Q: The target is an Imm30 family immunity protein from Clostridium sp. DJ247: MSFKKEIFELREITAEEFGDAEAFIEIYEYLWDNADNSIIADLCSVFNDNMSFDSLIGNFNEMILDIASRCGLESGMIEITKGTPRMLPQGKEWAIRMHKLILNSEPYNNFYINAIKKVDETTRRVIVDILNQIKKQQPNEYSNKVDKILEQVC

The starting minibinder is: SLLRQAYDIVLRMENGDLDELEEEAREAAYDHYYSRPEFYPDDEDEIEELVDDVADDVKELKRQLKKRRR

The two are predicted to dock like this:
Amino acid sequence: MSFKKEIFELREITAEEFGDAEAFIEIYEYLWDNADNSIIADLCSVFNDNMSFDSLIGNFNEMILDIASRCGLESGMIEITKGTPRMLPQGKEWAIRMHKLILNSEPYNNFYINAIKKVDETTRRVIVDILNQIKKQQPNEYSNKVDKILEQVC
Amino acid sequence: SLLRQAYDIVLRMENGDLDELEEEAREAAYDHYYSRPEFYPDDEDEIEELVDDVADDVKELKRQLKKRRR
Repeated sequence: MSFKKEIFELREITAEEFGDAEAFIEIYEYLWDNADNSIIADLCSVFNDNMSFDSLIGNFNEMILDIASRCGLESGMIEITKGTPRMLPQGKEWAIRMHKLILNSEPYNNFYINAIKKVDETTRRVIVDILNQIKKQQPNEYSNKVDKILEQVC
Repeated sequence: SLLRQAYDIVLRMENGDLDELEEEAREAAYDHYYSRPEFYPDDEDEIEELVDDVADDVKELKRQLKKRRR
């Protein structure tokens, strides 16, 4: 019933700099057709900054957000927030990219704030650190968005 | 998915011109990023950078698939 084999296989692929793109695509499409919010945290563990093809694999971030939109943003954002520590340290750049996508999408905003409030303190500190990193990297684009969120969750 | 499209482009154009490969990859990337304004704000310079990255990755994907299949 679980997707543990699929997630294990994806992690093996992303651990390689030039992992098997065909295998990744086949598993990606299977997960998109069959996944719900319950596996989002496990999907977060797949990301690895070591793998090339960043721009192509970026659809995997979109898939996770699309699962949350399809299956319910309240529980989906909680699972994304809980899953974010599972991206670290090996997928730190992917975690930054994921949270930028969330920040870019206004409809996610209230669900994201509520999810940050609901997770434990260790997880919340991880999210706050990522938001501060986004602000530091692109202050002109993200300072206002980040500051508004931090104001409400800190 | 953009990854599926990139893979299909590379397979179809396995022995083709790299310039044509890049042009098809750029077109697919433009279509993708402009179709997802909720994720990718309409900023021509930022989208061009994303599209450039896709073109680079498609060329690398072609190189890697050629290695694996030979």

A: All structures and binding effects here are computed, not measured.

Q: Binder Tyr40 hydrogen-bonds to target Glu62, Val58 grazes target Leu56, and Arg68 bonds to target Phe18's backbone. Do Tyr40Asn, Val58Met and Arg68Trp make a weaker binder?

A: Yes, a far weaker one is predicted, with no reliable pose. Losing those hydrogen bonds may be why. The start remains the reference.

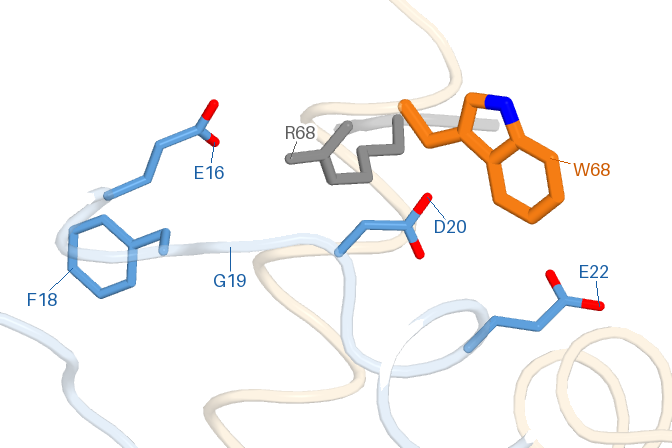
Arg68Trp, overlaid on the earlier pose near target Phe18 and Asp20, with the old side chain gray, the new orange and target residues blue. Throughout, dashed lines are the polar contacts of just the one model drawn; the text counts only contacts that most of the models share.

Q: Binder Tyr7 hydrogen-bonds to target Glu22, while Leu2 and Arg69 contact little or nothing. How would you describe the impact of Leu2Asn, Tyr7Phe and Arg69Gln?

A: Negative, by prediction. Phe7 still rests against target Glu22 and Ile25 but lacks the bonding hydroxyl. No single swap can be blamed.

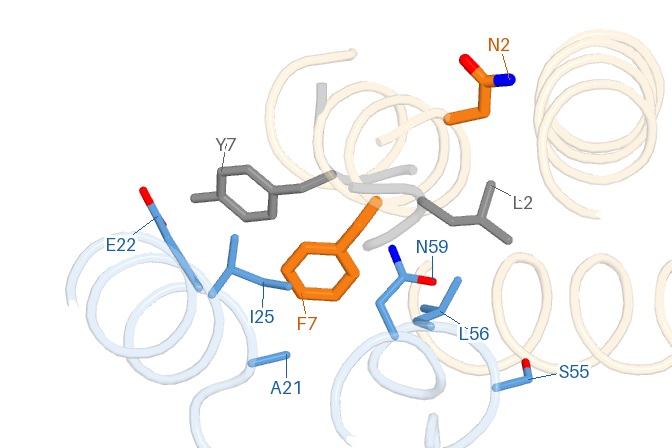
Tyr7Phe and Leu2Asn, with target Glu22, Ile25 and Leu56.

Q: Binder Glu38 skims target Asn104, Glu60 lies against target Phe18 and Phe53, and Arg68 bonds to Phe18's backbone. Do Glu38Asp, Glu60Leu and Arg68Lys weaken or strengthen binding?

A: They strengthen predicted binding, and this variant becomes the reference. Lys68 forms salt bridges with target Asp20 and Glu22, while Leu60 probably suits the two aromatic rings better than a carboxylate does. Asp38 stays peripheral.

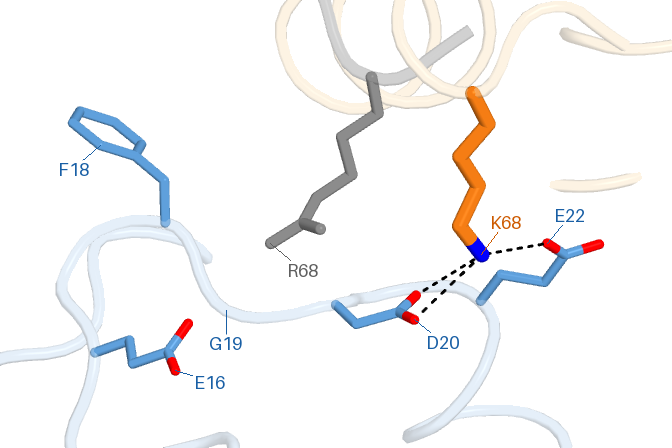
Arg68Lys, with target Phe18, Asp20 and Glu22.

Q: Binder Glu46 sits near the like-charged target Glu141, and Leu50 has no lasting contact. Do Glu46Ala and Leu50Met weaken binding?

A: Not weaker, just about equivalent in the model. Neither new residue engages the target, so the repulsion is probably minor.

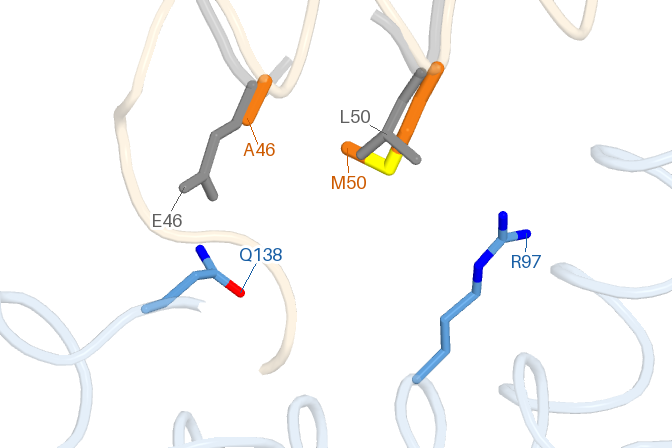
Glu46Ala and Leu50Met, with target Arg97 and Gln138.

Q: Binder Glu46 and Asp53 neighbor target Glu141 and Asp54, and binder Leu65 touches target Glu22. What is the impact of Glu46Arg, Asp53Glu and Leu65Tyr?

A: Negligible, as computed. Arg46 pairs with target Glu141 and Glu53 with target Arg97, but Tyr65 loses contact and binder Arg36 drops its bridge to target Glu62. Gains and losses may cancel.

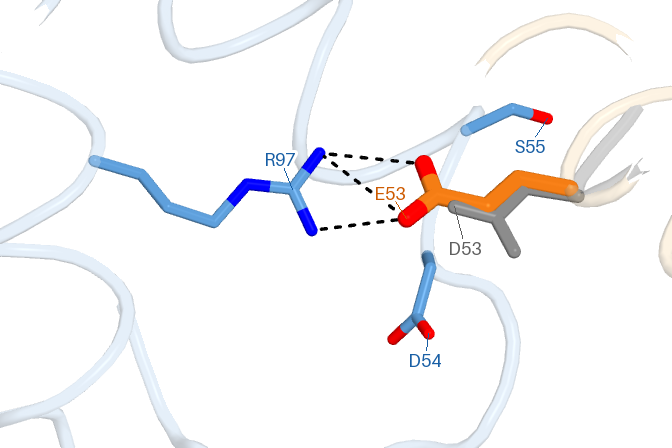
Asp53Glu, with target Asp54 and Arg97.

Q: Binder Phe39, in a loop, nestles against target Glu62, Leu65, Leu101 and Tyr108. Binder Leu11 and Leu61 contact little or nothing. Do Leu11Glu, Phe39Leu and Leu61Ile weaken or strengthen binding?

A: Neither; predicted binding is steady. Leu39 keeps those partners except target Leu65, and Ile61 meets target Ala21. An aromatic ring seems dispensable at 39.

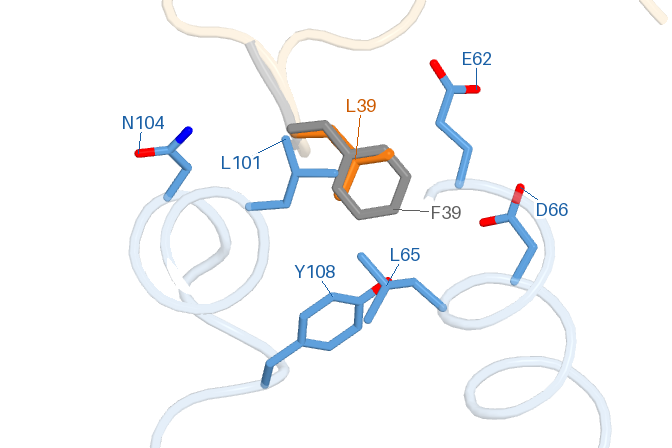
Phe39Leu, with target Leu65, Leu101 and Tyr108.

Q: Binder Leu3, in the first helix, touches target Tyr28, Leu56 and Asn59. Phe39 covers the same patch as before, and Leu61 skims target Ala21. Do Leu3His, Phe39Val and Leu61Lys make a weaker binder?

A: Yes, far weaker by prediction. No dependable pose emerges to explain it, though shrinking or polarizing these hydrophobic side chains plausibly costs packing.

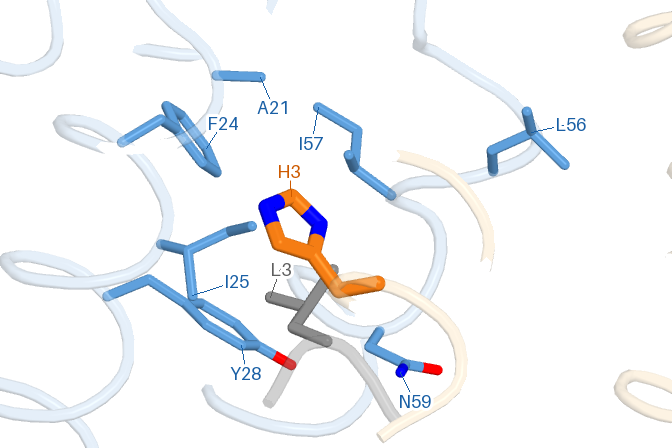
Leu3His, with target Tyr28, Leu56 and Asn59.

Q: Binder Arg4 forms a salt bridge with target Glu29, Leu50 has no partner, and Gln64 bonds to the target backbone at Phe18, Gly19 and Ala21. How do Arg4Asp, Leu50Val and Gln64Lys affect binding?

A: Very negatively, the model suggests, and the pose becomes uncertain. Aspartate may repel Glu29, and lysine cannot both donate and accept hydrogen bonds as glutamine's amide does.

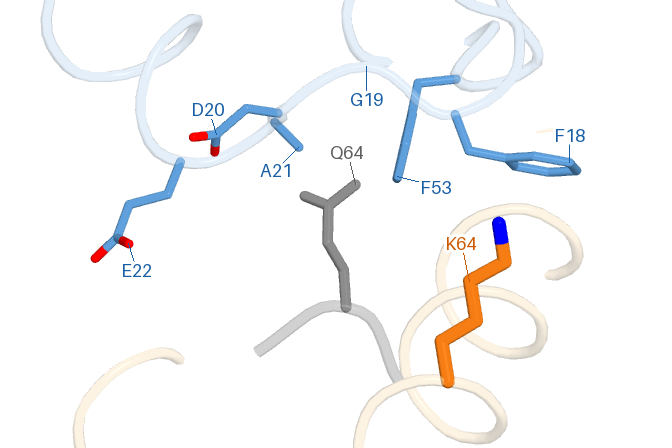
Gln64Lys, overlaid on the earlier pose near target Phe18, Gly19 and Ala21.

Q: Binder Leu3 touches target Tyr28, Tyr40 bonds to target Glu62, and Asp57 bonds to target Ser55 and the surrounding backbone. Do Leu3Ile, Tyr40Phe and Asp57Glu weaken or strengthen binding?

A: They greatly weaken predicted binding. Ile3 leaves Tyr28, Phe40 loses the Glu62 bond, and Glu57 keeps the backbone bonds but loses the one to Ser55's side chain. Even conservative swaps apparently disturb this fit.

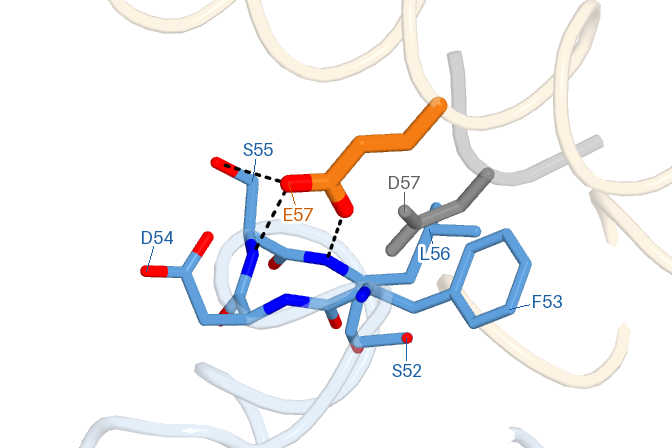
Asp57Glu, with target Asp54, Ser55 and Leu56.

Q: With binder Leu3 against target Leu56 and Gln64 holding the target backbone around Gly19, do Leu3Val and Gln64Asn make a weaker binder?

A: Yes, weaker in the model. Val3 keeps leucine's partners, but Asn64 loses the backbone bonds, probably because its amide falls one carbon short.

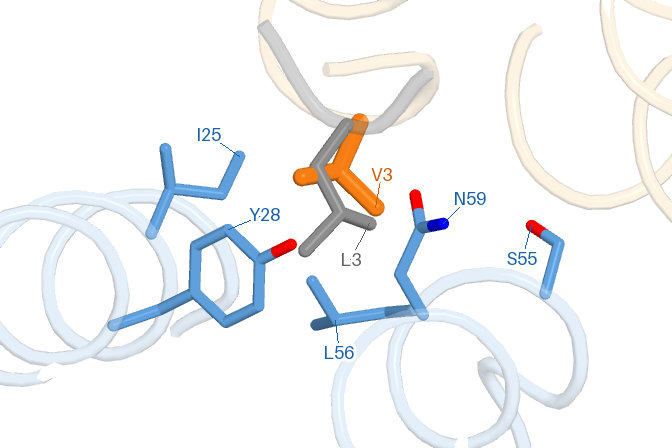
Leu3Val, with target Ile25, Tyr28 and Asn59.

Q: Binder Leu3 meets target Tyr28 and Asn59, Asp38 grazes target Asn104, and Lys68 bridges target Asp20 and Glu22. What is the impact of Leu3Ile, Asp38Arg and Lys68Leu?

A: Strongly negative, as computed. Ile3 again leaves Tyr28 and Asn59, Arg38 stays peripheral, and uncharged Leu68 forfeits the salt bridges. The losses at 3 and 68 may both matter.

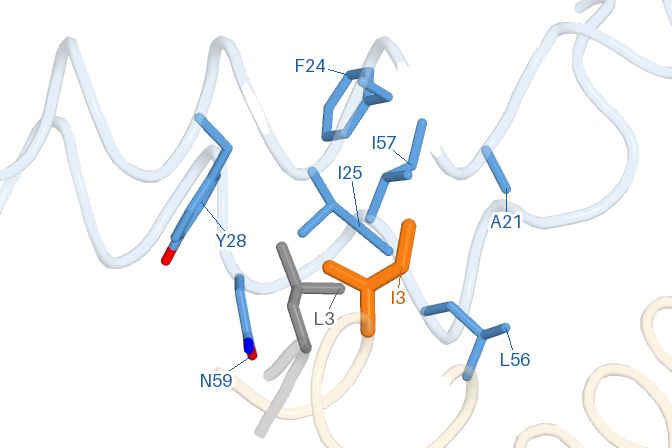
Leu3Ile, with target Ile25, Tyr28 and Leu56.

Q: Binder Leu3 touches target Tyr28, Tyr40 bonds to target Glu62, and Leu60 lies on target Phe18 and Phe53. Do Leu3Gln, Tyr40Trp and Leu60Phe weaken or strengthen binding?

A: They sharply weaken modelled binding. Gln3 trades Tyr28 for hydrogen bonds to target Ser55 and Asn59, and Phe60 keeps its aromatic partners. Trp40 loses the Glu62 bond, a recurring suspect.

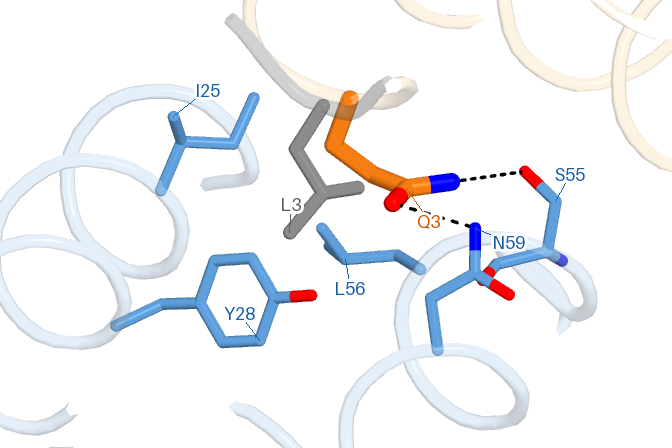
Leu3Gln, with target Ser55, Leu56 and Asn59.

Q: Binder Arg36 bridges target Glu62 and Asp66, and Phe39 covers the patch around target Leu101. Do Arg36Leu and Phe39Pro make a weaker binder?

A: Yes, a much weaker one is expected. The salt bridges vanish, Pro39 loses a backbone bond to target Asn104, and binder Tyr40 loses its Glu62 bond. Proline may distort the loop.

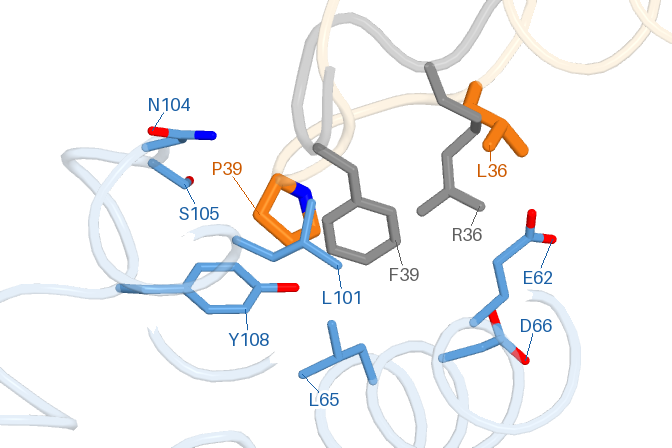
Phe39Pro and Arg36Leu, with target Glu62, Asp66 and Leu101.

Q: Binder Tyr7 hydrogen-bonds to target Glu22, and Asp56 has no regular partner. How would you describe the impact of Tyr7Leu and Asp56Arg?

A: Positive, by prediction, so this variant becomes the reference. Leu7 touches target Glu22 and Ile25, suggesting the hydroxyl is dispensable. Arg56 bonds to target Ser52's backbone, and binder Arg69 now bridges Glu22. Added positive charge may also suit this acidic surface.

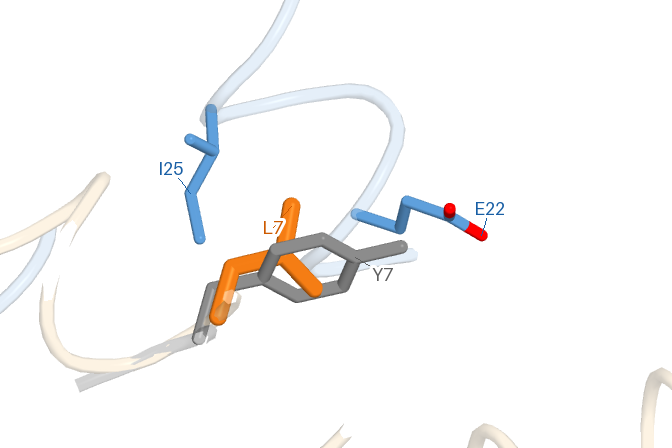
Tyr7Leu, with target Glu22 and Ile25.

Q: Binder Leu3 touches target Ile25, Tyr28, Leu56 and Asn59. Binder Ala6 lacks a partner, and Asp53 faces the like-charged target Asp54. Do Leu3Gly, Ala6Met and Asp53Val weaken or strengthen binding?

A: They strengthen predicted binding, giving a new reference. Gly3 makes backbone hydrogen bonds with Tyr28 and Asn59, and binder Ser1 reaches target Glu29 and Trp32. Met6 covers target Leu56, while Val53 meets target Asp54 and Ser55 without repulsion. Glycine may let the helix tip settle closer as methionine takes over some packing.

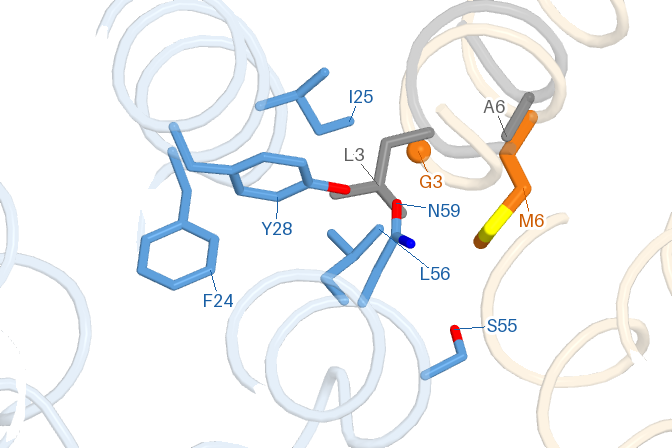
Leu3Gly and Ala6Met, with target Tyr28, Leu56 and Asn59.

Q: Binder Gly3 has those backbone bonds, Leu61 skims target Ala21 and Phe53, and Arg69 bridges target Glu22. Do Gly3Met, Leu61Val and Arg69Gln make a weaker binder?

A: Yes, weaker as computed. Met3 and Val61 add packing, but binder Ser1 loses target Glu29 and Trp32, and Gln69 loses the bridge. Bulk at 3 may displace the helix tip.

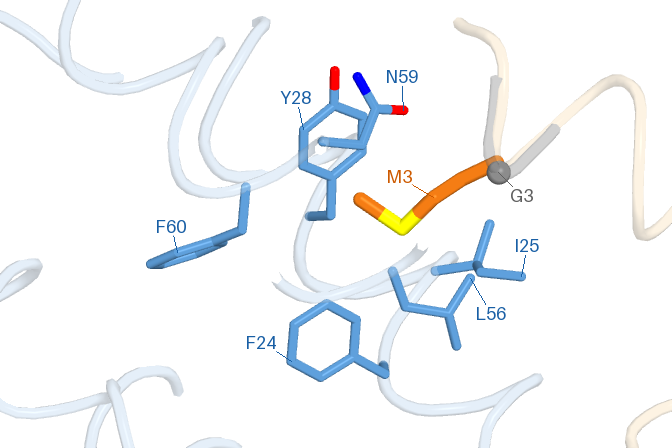
Gly3Met, with target Phe24, Tyr28 and Asn59.

Q: Which design comes out best overall?

A: The one carrying Leu3Gly, Ala6Met, Tyr7Leu, Glu38Asp, Asp53Val, Asp56Arg, Glu60Leu and Arg68Lys, predicted to bind far better than the start: SLGRQMLDIVLRMENGDLDELEEEAREAAYDHYYSRPDFYPDDEDEIEELVDVVARDVKLLKRQLKKKRR

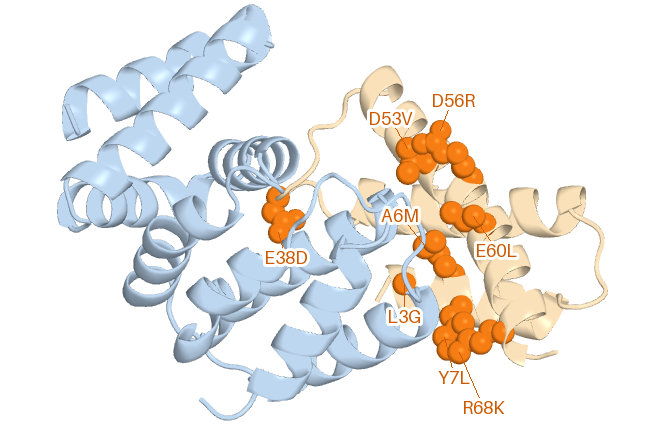
The final complex, with the target pale blue, the binder pale orange and side chains that differ from the start as orange spheres.

Q: What does this target want from a binder?

A: Since the swaps come in groups, individual roles are inferences. In the binder's loop, the predictions favor Tyr40 bonding to target Glu62, phenylalanine or leucine at 39 against target Leu101 and Tyr108, and Arg36 beside target Asp66.

In the third helix, they favor Asp57 and Gln64, sized to meet the target backbone, with hydrophobic residues at 53 and 60 and positive ones at 56, 68 and 69. In the first, they favor Gly3 together with Met6, plus Leu7 and an Arg4 facing target Glu29.

They disfavor losing the hydroxyl at 40, placing valine or proline at 39, changing side-chain length at 57 or 64, and stripping positive charge from beside the target's acids.